# Editing an antibody Fv against a Bacillales DinB family protein

Target, a DinB family protein from Bacillales: MSVILALTVSFCLTVTHAWLGSFVLSKTSSPLLTKEVIQTMQVGDIERYFQEADRYVEEVIESFTDTFDELIEKEPSWKANGQVIGKTPRQLLIHSITHEFHHKGQIVAMLRLLNHTPENTDILVLE

Starting antibody Fv: VH: EVQLVQSGAEVKKPGSSVKVSCKASGGTFRDYVISWVRQAPGQGLEWMGAILPERGTPNYAQKFQGRVTITADESTSTAYMELSSLRSEDTAVYYCARNYKSSPVLGYWGQGTLVTVSS VL: NFMLTQPHSVSESPGKTVTISCTRSSGNILFMGVQWYQQRPGSAPTTVIYENNKRFSGVPDRFSGSIDSSSNSASLTISGLKTEDEADYYCQSYDFTSFALIFGGGTKLTVL

Structure prediction before any mutation:
Amino acid sequence: MSVILALTVSFCLTVTHAWLGSFVLSKTSSPLLTKEVIQTMQVGDIERYFQEADRYVEEVIESFTDTFDELIEKEPSWKANGQVIGKTPRQLLIHSITHEFHHKGQIVAMLRLLNHTPENTDILVLE
Amino acid sequence: EVQLVQSGAEVKKPGSSVKVSCKASGGTFRDYVISWVRQAPGQGLEWMGAILPERGTPNYAQKFQGRVTITADESTSTAYMELSSLRSEDTAVYYCARNYKSSPVLGYWGQGTLVTVSS
Amino acid sequence: NFMLTQPHSVSESPGKTVTISCTRSSGNILFMGVQWYQQRPGSAPTTVIYENNKRFSGVPDRFSGSIDSSSNSASLTISGLKTEDEADYYCQSYDFTSFALIFGGGTKLTVL
């Protein structure tokens, strides 16, 4: 896997893990994927990371259906300064999904620049 | 400052239930996860489950599924762990712990509650 | 679930350095943070290291944490050992599949 493609995929999913996995659900710390971690990832690790992100989205939708607009006020795990911030599940779902969709478009664009004859543009078989 | 104060020690007979309380102070109760961890005499730490009070739906370790009930009361800032069908091997110190920020790091611990199960 | 394996006990003299290992049986240890807890006899655990190598508030800088990716293990290192460091030490990580917290079996540190 190209280092650039792996970095883009990993960066795309970090937003979902941070805001949904950690801030909303408190089910993980938001680890920043280091260059060392990305370089050691196998296809199975990447698939798992996508599955984790999908599971967080599903759990937020299922668990916060009646409270999508209620403010969550807590310290994010990734901020050192201890500042309490307020976000709603709706804001964070929209942000995470929009961010993921944007980077999917970048990945497709990069493949087209490297190869002008794609028969199938659904490169997100990793889904 | 975050503090967790647990209910006092209990002596129980086999087959009964115990309910341990954990009163939290020093933060917004509803937005932070509370975990329950037990330690049998001379043994290690064992995670039992957790609850995010604003959701009200707990997550349990598979070993305790069906016997443990974890709840939270926002009006009193108190979490509860109830263990049913007690056996002698359930004799342990039971701890509550609050996550550090929005992470699954157990940053703040209660003093522990000894539950002794004997006939 | 995975397992975290620690040595049952370690001992070392005051002023020396000790390292306690924590090996993860499956899944890459780097993806979930590793925490270290100290438990003195008769006391509740306290947090020493979180997210692999960060010291919790009030923890002396002679305590440090590290990860060895090649052996899929974490280490707690205590330099300048003091008699008050005699305690049980637990590593802990997170099982993403079940959303469960997994503890190592614990290591008894004796300072002689």
């Amino acid at each position: 896997m190209s280092v650039i493609l792996a970095l883009t995929v990993s960066f795309c999913l970090t937003v979902t893990h941070a805001w949904l996995g950690s801030f909303v659900l408190s089910k993980t710390s938001s680890p920043l994927l280091t260059k060392e971690v990305i370089q050691t990832m196998q296809v199975g690790d990447i698939e798992r990371y996508f599955q984790e992100a999908d599971r967080y989205v599903e759990e937020v939708i299922e668990s916060f259906t009646d409270t999508f607009d209620e403010l969550i006020e807590k310290e994010p795990s990734w901020k050192a300064n201890g500042q309490v911030i307020g976000k709603t599940p709706r804001q964070l779902l929209i942000h995470s999904i929009t961010h993921e969709f944007h980077h999917k478009g970048q990945i497709v664009a990069m493949l087209r620049l490297l190869n002008h004859t794609p028969e199938n543009t659904d490169i997100l078989v990793l889904e | 400052e975050v503090q967790l104060v647990q209910s006092g020690a209990e002596v129980k007979k086999p087959g009964s239930s115990v309910k341990v309380s954990c009163k939290a102070s020093g933060g917004t109760f509803r937005d932070y996860v509370i975990s329950w961890v037990r330690q049998a005499p001379g043994q290690g730490l064992e995670w039992m489950g957790a609850i995010l009070p604003e959701r009200g739906t707990p997550n349990y370790a598979q070993k305790f599924q069906g016997r443990v009930t974890i709840t939270a009361d926002e009006s009193t800032s108190t979490a509860y762990m109830e263990l049913s069908s007690l056996r002698s091997e359930d004799t342990a110190v039971y701890y509550c712990a609050r996550n550090y920020k929005s992470s699954p790091v157990l940053g703040y611990w209660g003093q522990g509650t000894l539950v002794t199960v004997s006939s | 679930n995975f397992m975290l394996t620690q040595p049952h006990s370690v001992s070392e003299s005051p002023g020396k350095t000790v390292t306690i290992s924590c090996t993860r049986s499956s899944g890459n240890i780097l993806f979930m943070g590793v925490q270290w807890y100290q438990q003195r006899p008769g006391s509740a655990p306290t947090t020493v290291i979180y997210e692999n190598n960060k010291r919790f508030s009030g923890v002396p800088d002679r305590f440090s944490g590290s990860i060895d990716s090649s052996s899929n293990s974490a280490s707690l290192t205590i330099s300048g050992l003091k008699t008050e460091d005699e305690a049980d030490y637990y590593c802990q990580s997170y099982d993403f599949t079940s959303f469960a917290l997994i503890f190592g079996g614990g290591t008894k540190l004796t300072v002689l």

Every structure and outcome below was computed rather than measured, so the effects are plausible but untested predictions.

## 1. H:Pro104Thr

The first candidate put threonine in place of H:Pro104, which rested against target Lys27, Thr28 and Ser29 from within CDR-H3. (H: and L: mark the antibody's heavy and light chains, each numbered sequentially; target residues have no prefix.)

It ranked worse than the starting design, which remained the template, the best design so far and the basis for the next edit. No reliable binding pose emerged. Proline's ring restricts the backbone, and it may have held the loop in a shape that suited this stretch of the target.

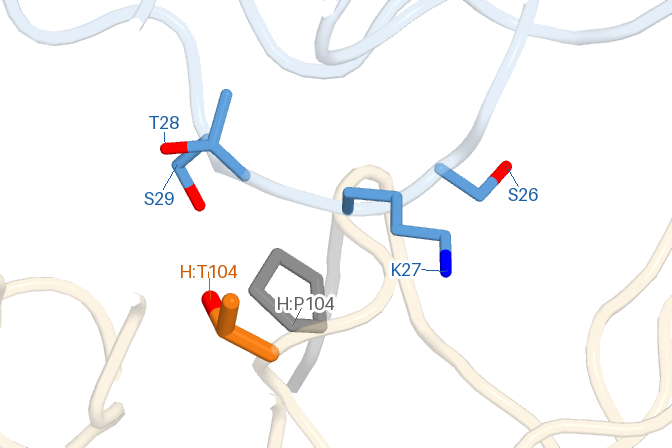
H:Pro104Thr laid onto the template's pose near Ser26, Lys27, Thr28 and Ser29, with the old side chain gray, the new one orange and target residues blue. Dashes in these pictures mark polar contacts in a single prediction; only those that persist from model to model count as bonds in the text.

## 2. H:Pro104Val

The same proline, lying along Lys27 to Ser29, was next changed to valine, which resembles threonine in shape but is nonpolar.

This edit too was predicted to impair binding, and the antibody could not be placed with confidence. Since polar and nonpolar replacements both fell short, the loss of the ring seemed a likelier cause than threonine's hydroxyl.

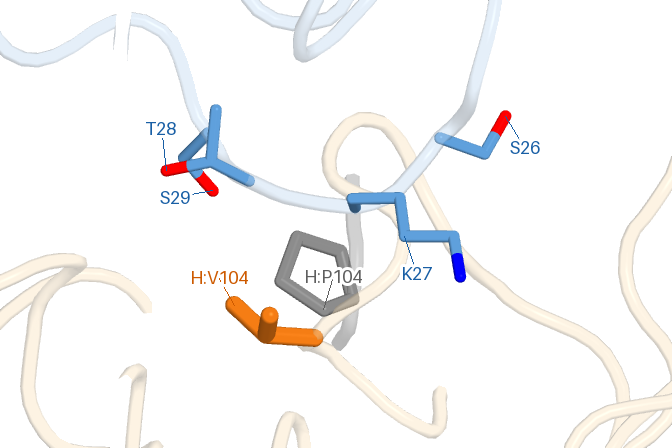
H:Pro104Val overlaid on the template's pose beside target Ser26 to Ser29.

## 3. H:Glu54Ile

In CDR-H2, H:Glu54 only grazed Phe64 and Ile72. It was replaced with isoleucine.

The candidate ranked better and became the template. Isoleucine settled against Phe64 and Thr67. A carboxylate is costly to pull out of water beside nonpolar groups, so a branched hydrocarbon was probably better suited to covering this patch.

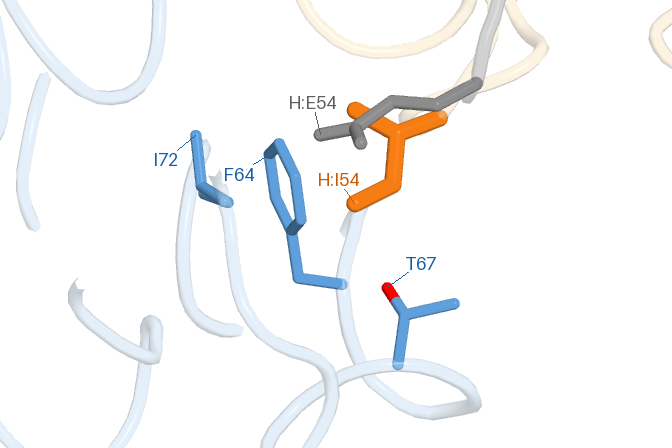
H:Glu54Ile with target Phe64, Thr67 and Ile72.

## 4. H:Tyr32Glu

H:Tyr32 of CDR-H1 lay against Lys74 and hydrogen-bonded to the backbone of Glu75. This candidate carried glutamate instead.

It ranked far worse, with no dependable pose, and was dropped. Although glutamate might seem a natural partner for Lys74, it offers neither a broad ring for the lysine's stem nor a donor for a backbone carbonyl. Repulsion from Glu73 and Glu75 may have added to the cost.

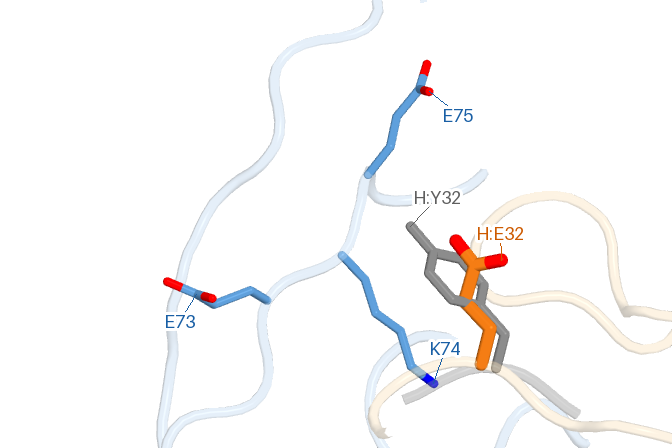
H:Tyr32Glu with target Glu73, Lys74 and Glu75.

## 5. H:Leu52Asn

Asparagine, similar in size but polar, replaced H:Leu52, a CDR-H2 residue in glancing contact with Val24, Leu25, Phe64 and Lys74.

Predicted binding hardly changed, and the template stayed. Asparagine brushed only Val24, while elsewhere Arg55 lost its hydrogen bonds to the backbones of L:Phe96 and L:Thr97 and its contact with L:Phe99. The leucine apparently contributed little, though the contacts did not explain why the other losses were tolerated.

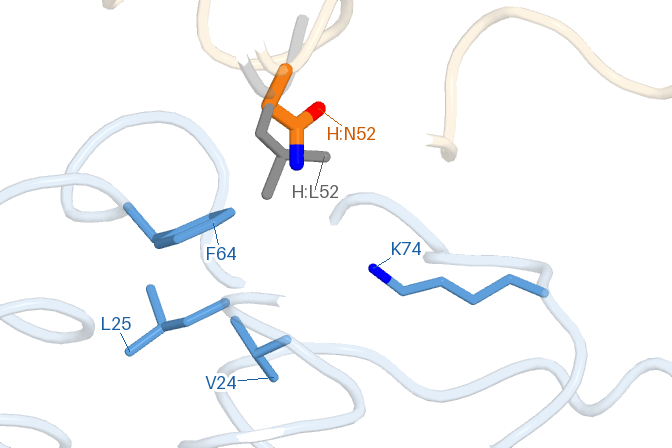
H:Leu52Asn with target Val24, Leu25, Phe64 and Lys74.

## 6. L:Phe31Ala

L:Phe31 in CDR-L1 leaned on Val37, Asp45 and Arg48. The edit to alanine cut its side chain back to a methyl group.

This was predicted to impair binding severely, and the pose became uncertain. A methyl group was probably too short to reach the helical surface that the ring had covered.

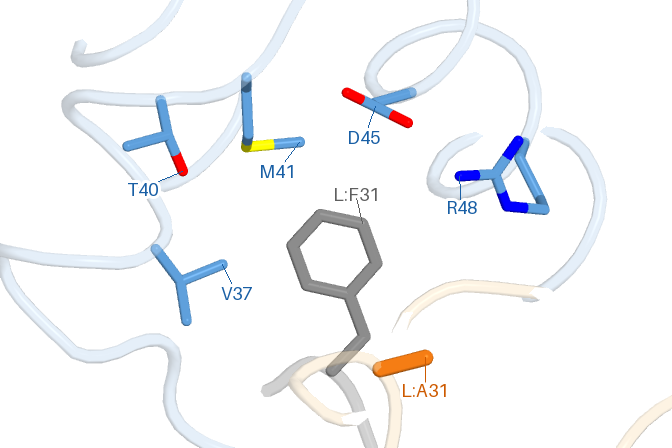
L:Phe31Ala with target Val37, Thr40, Met41, Asp45 and Arg48.

## 7. L:Phe31Leu

The same phenylalanine, still against Val37, Asp45 and Arg48 in the template, was now exchanged for leucine.

The candidate ranked about level and was not carried forward. Leucine kept close contact with Asp45 alone. Set beside the alanine result, this suggested that the position needed nonpolar bulk, though not necessarily an aromatic ring.

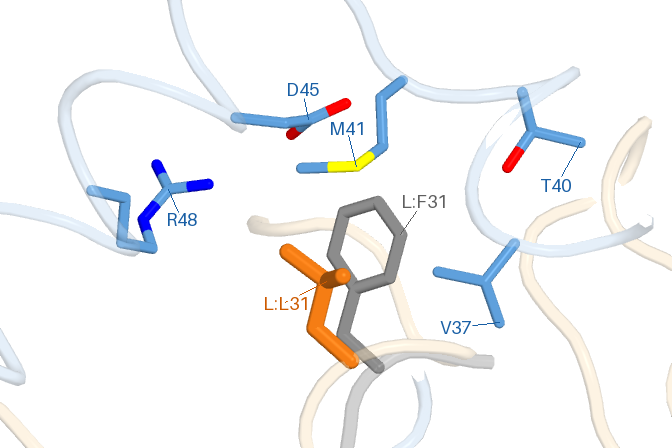
L:Phe31Leu with target Val37, Thr40, Met41, Asp45 and Arg48.

## 8. H:Lys101Thr

H:Lys101 of CDR-H3 ran along Glu75, Pro76 and Ser77 and hydrogen-bonded to the backbone of Lys79. Threonine took its place.

The result ranked far worse and gave no trustworthy pose. A short, branched side chain presumably could not follow this target loop as far as Lys79. The edit also removed a positive charge near Glu75, so length and charge may both have mattered.

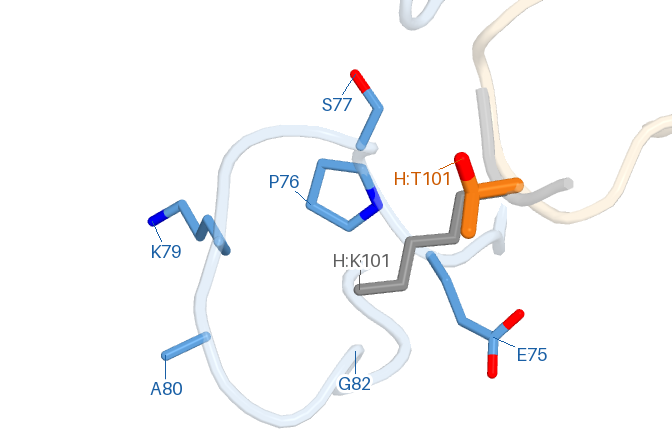
H:Lys101Thr with target Glu75, Pro76, Ser77, Lys79, Ala80 and Gly82.

## 9. H:Ser103Phe

Further along CDR-H3, the small H:Ser103 sat against Ser29. It was enlarged to phenylalanine.

Binding was predicted to suffer greatly, and the serine was retained. Without a credible pose, no new contacts could be read. The likeliest explanation was crowding, since the neighboring residues fitted closely against the target and may have left no room for a ring.

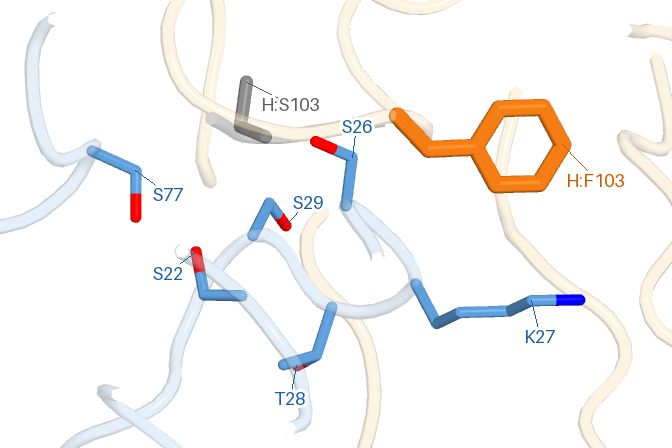
H:Ser103Phe laid onto the template's pose among target Ser22, Ser26 to Ser29, and Ser77.

## 10. L:Met32Glu

L:Met32 in CDR-L1 made only faint contact with Ser29 and Glu52. This candidate substituted glutamate.

The edit was predicted to improve binding and joined H:Glu54Ile in the template. Glutamate formed a salt bridge with Arg48, which seemingly outweighed its closeness to the negative Glu52. Meanwhile, L:Phe31 lost its contact with Arg48, and H:Asp31 came to rest against Lys74.

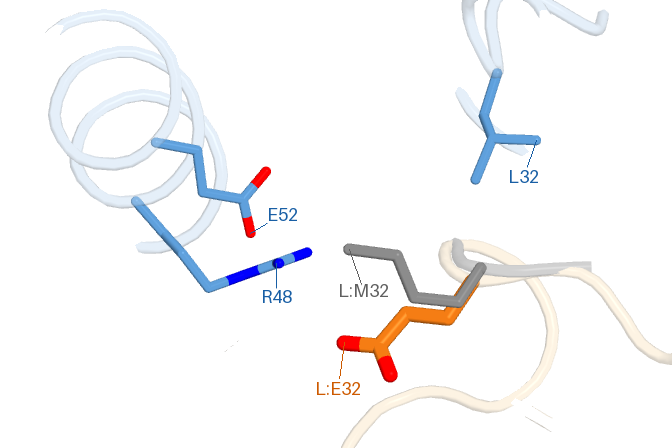
L:Met32Glu with target Leu32, Arg48 and Glu52.

## 11. L:Thr97Gln

Glutamine replaced L:Thr97, a CDR-L3 residue whose backbone hydrogen-bonded to Arg55.

The ranking was essentially unchanged, so the template kept threonine. Glutamine made the same bond. Because that interaction used the main chain, the identity of the side chain probably mattered little.

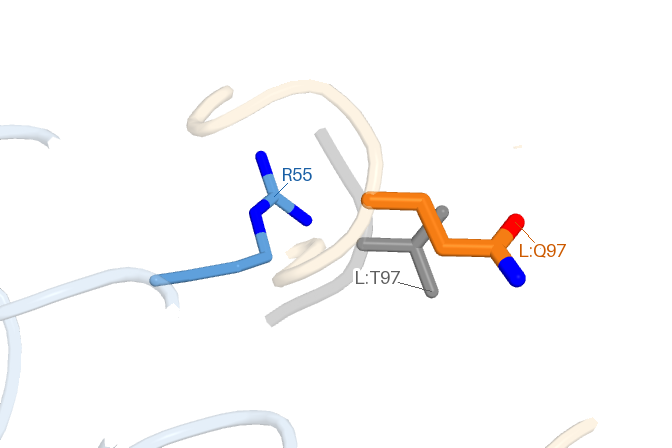
L:Thr97Gln with target Arg55.

## 12. L:Phe99Asp

Also in CDR-L3, L:Phe99 nestled against Lys27, Arg55 and Tyr56. It was swapped for the small, negative aspartate.

This candidate ranked better and took over as the template. Aspartate made a salt bridge with Lys27, although it also lay near Glu59. In CDR-H3, the backbone of H:Ser102 lost a hydrogen bond to Ser26, and H:Ser103 and H:Pro104 parted from Ser29. Pairing with the lysine's charge was apparently worth more than the contacts given up.

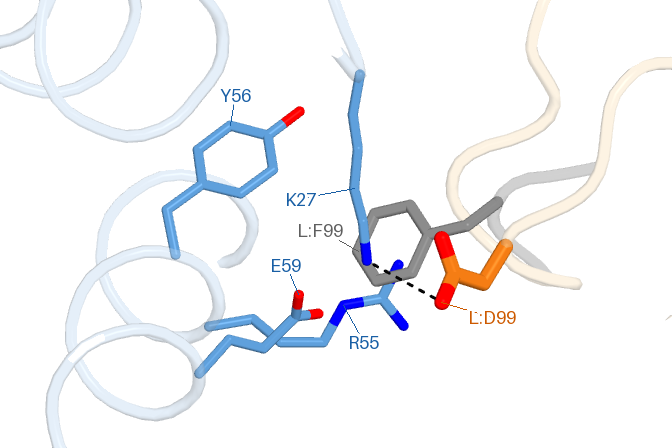
L:Phe99Asp with target Lys27, Arg55, Tyr56 and Glu59.

## 13. H:Asp31Phe

H:Asp31 of CDR-H1 touched Ile72, Glu73 and Lys74. Its side chain hydrogen-bonded to the backbone of Glu73, and its own backbone to Lys74. The edit introduced phenylalanine.

Predicted binding stayed about the same, and the edit was not adopted. The new residue kept the packing and the bond to Lys74 and also reached Leu71, but it lost the bond to Glu73. Elsewhere, H:Ile54 met Ile72 and H:Pro104 regained Ser29. The added packing may simply have offset the lost polar interaction.

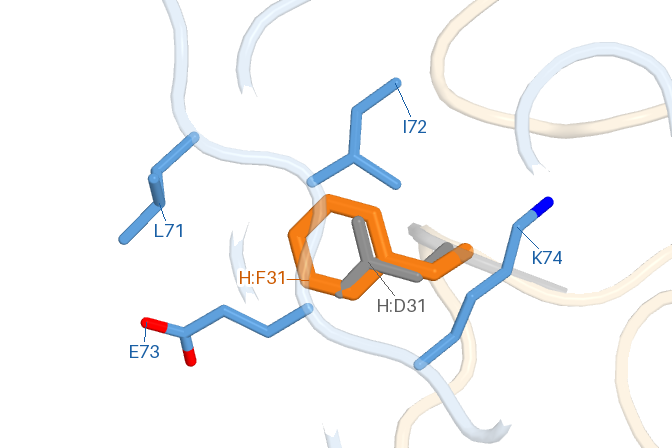
H:Asp31Phe with target Leu71, Ile72, Glu73 and Lys74.

## 14. H:Pro104Thr

Threonine was tried again at H:Pro104, which in the current template contacted Lys27 and Thr28 but no longer Ser29.

The candidate ranked far worse, once more without a reliable pose. The intervening edits had not made the proline dispensable, which fitted a role in shaping the loop as well as touching the target.

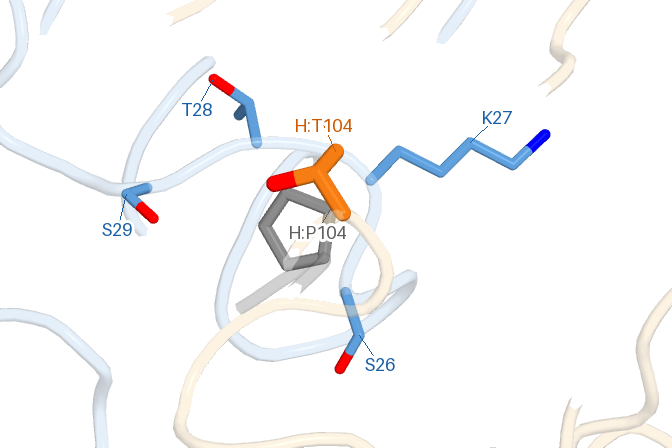
H:Pro104Thr superimposed on the template's pose beside target Ser26 to Ser29.

## 15. L:Phe96Glu

L:Phe96 in CDR-L3 lay across Glu52, Arg55 and Tyr56, with its backbone hydrogen-bonded to Arg55. It was changed to glutamate.

The edit was predicted to impair binding sharply. Glutamate still touched Glu52 and Tyr56 and hydrogen-bonded to the tyrosine, but it lost Arg55 and put a negative charge close to Glu52. H:Ser102 also lost contact with Pro76, and L:Glu51 its hydrogen bond to Ser29. Unlike the acids introduced in candidates 10 and 12, this one gained no salt bridge, which probably left the repulsion and the missing ring uncompensated.

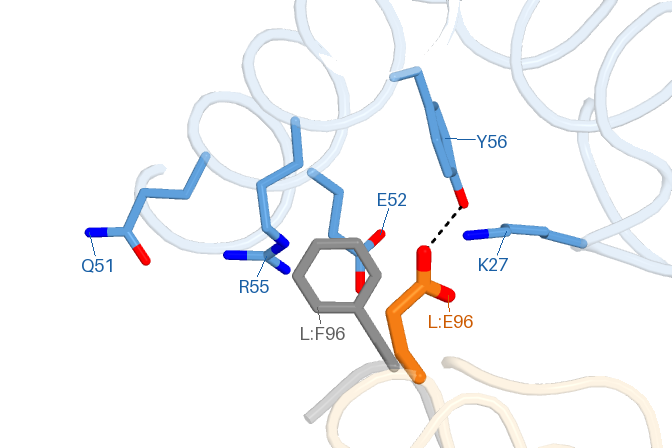
L:Phe96Glu with target Lys27, Gln51, Glu52, Arg55 and Tyr56.

## The final design and what the target favors

Candidate 12, carrying H:Glu54Ile/L:Met32Glu/L:Phe99Asp, was the best overall. It ranked far better than the start, and its interface was predicted with confidence.

Final sequence: VH: EVQLVQSGAEVKKPGSSVKVSCKASGGTFRDYVISWVRQAPGQGLEWMGAILPIRGTPNYAQKFQGRVTITADESTSTAYMELSSLRSEDTAVYYCARNYKSSPVLGYWGQGTLVTVSS VL: NFMLTQPHSVSESPGKTVTISCTRSSGNILFEGVQWYQQRPGSAPTTVIYENNKRFSGVPDRFSGSIDSSSNSASLTISGLKTEDEADYYCQSYDFTSDALIFGGGTKLTVL

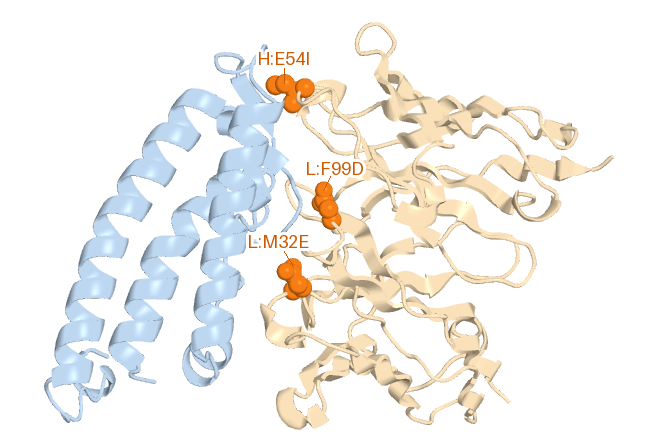
The final complex, with the target pale blue, the antibody pale orange and side chains that differ from the start as orange spheres.

On the heavy chain, the predictions favored keeping the residues that held the target's Lys74 to Lys79 stretch and its Lys27 loop: an aromatic hydrogen-bond donor at H:Tyr32, a long positive side chain at H:Lys101 and the rigid ring of H:Pro104. They also favored a nonpolar residue, H:Ile54, against Phe64. H:Ser102 hydrogen-bonded to Ser22, Glu75 and Ser77, while H:Arg30 and H:Arg55 paired with Glu70 and Glu59 respectively, but no candidate tested these positions.

On the light chain, they favored nonpolar bulk at L:Phe31, the ring at L:Phe96, and acids within reach of positive target residues. L:Asp99 paired with Lys27. The bridge from L:Glu32 to Arg48 was absent from the final model, making that explanation less secure.

The predictions argued against replacing H:Pro104, putting a bulky ring at H:Ser103, shortening H:Lys101, stripping L:Phe31 to alanine, or trading H:Tyr32 or L:Phe96 for an acid beside the target's own glutamates.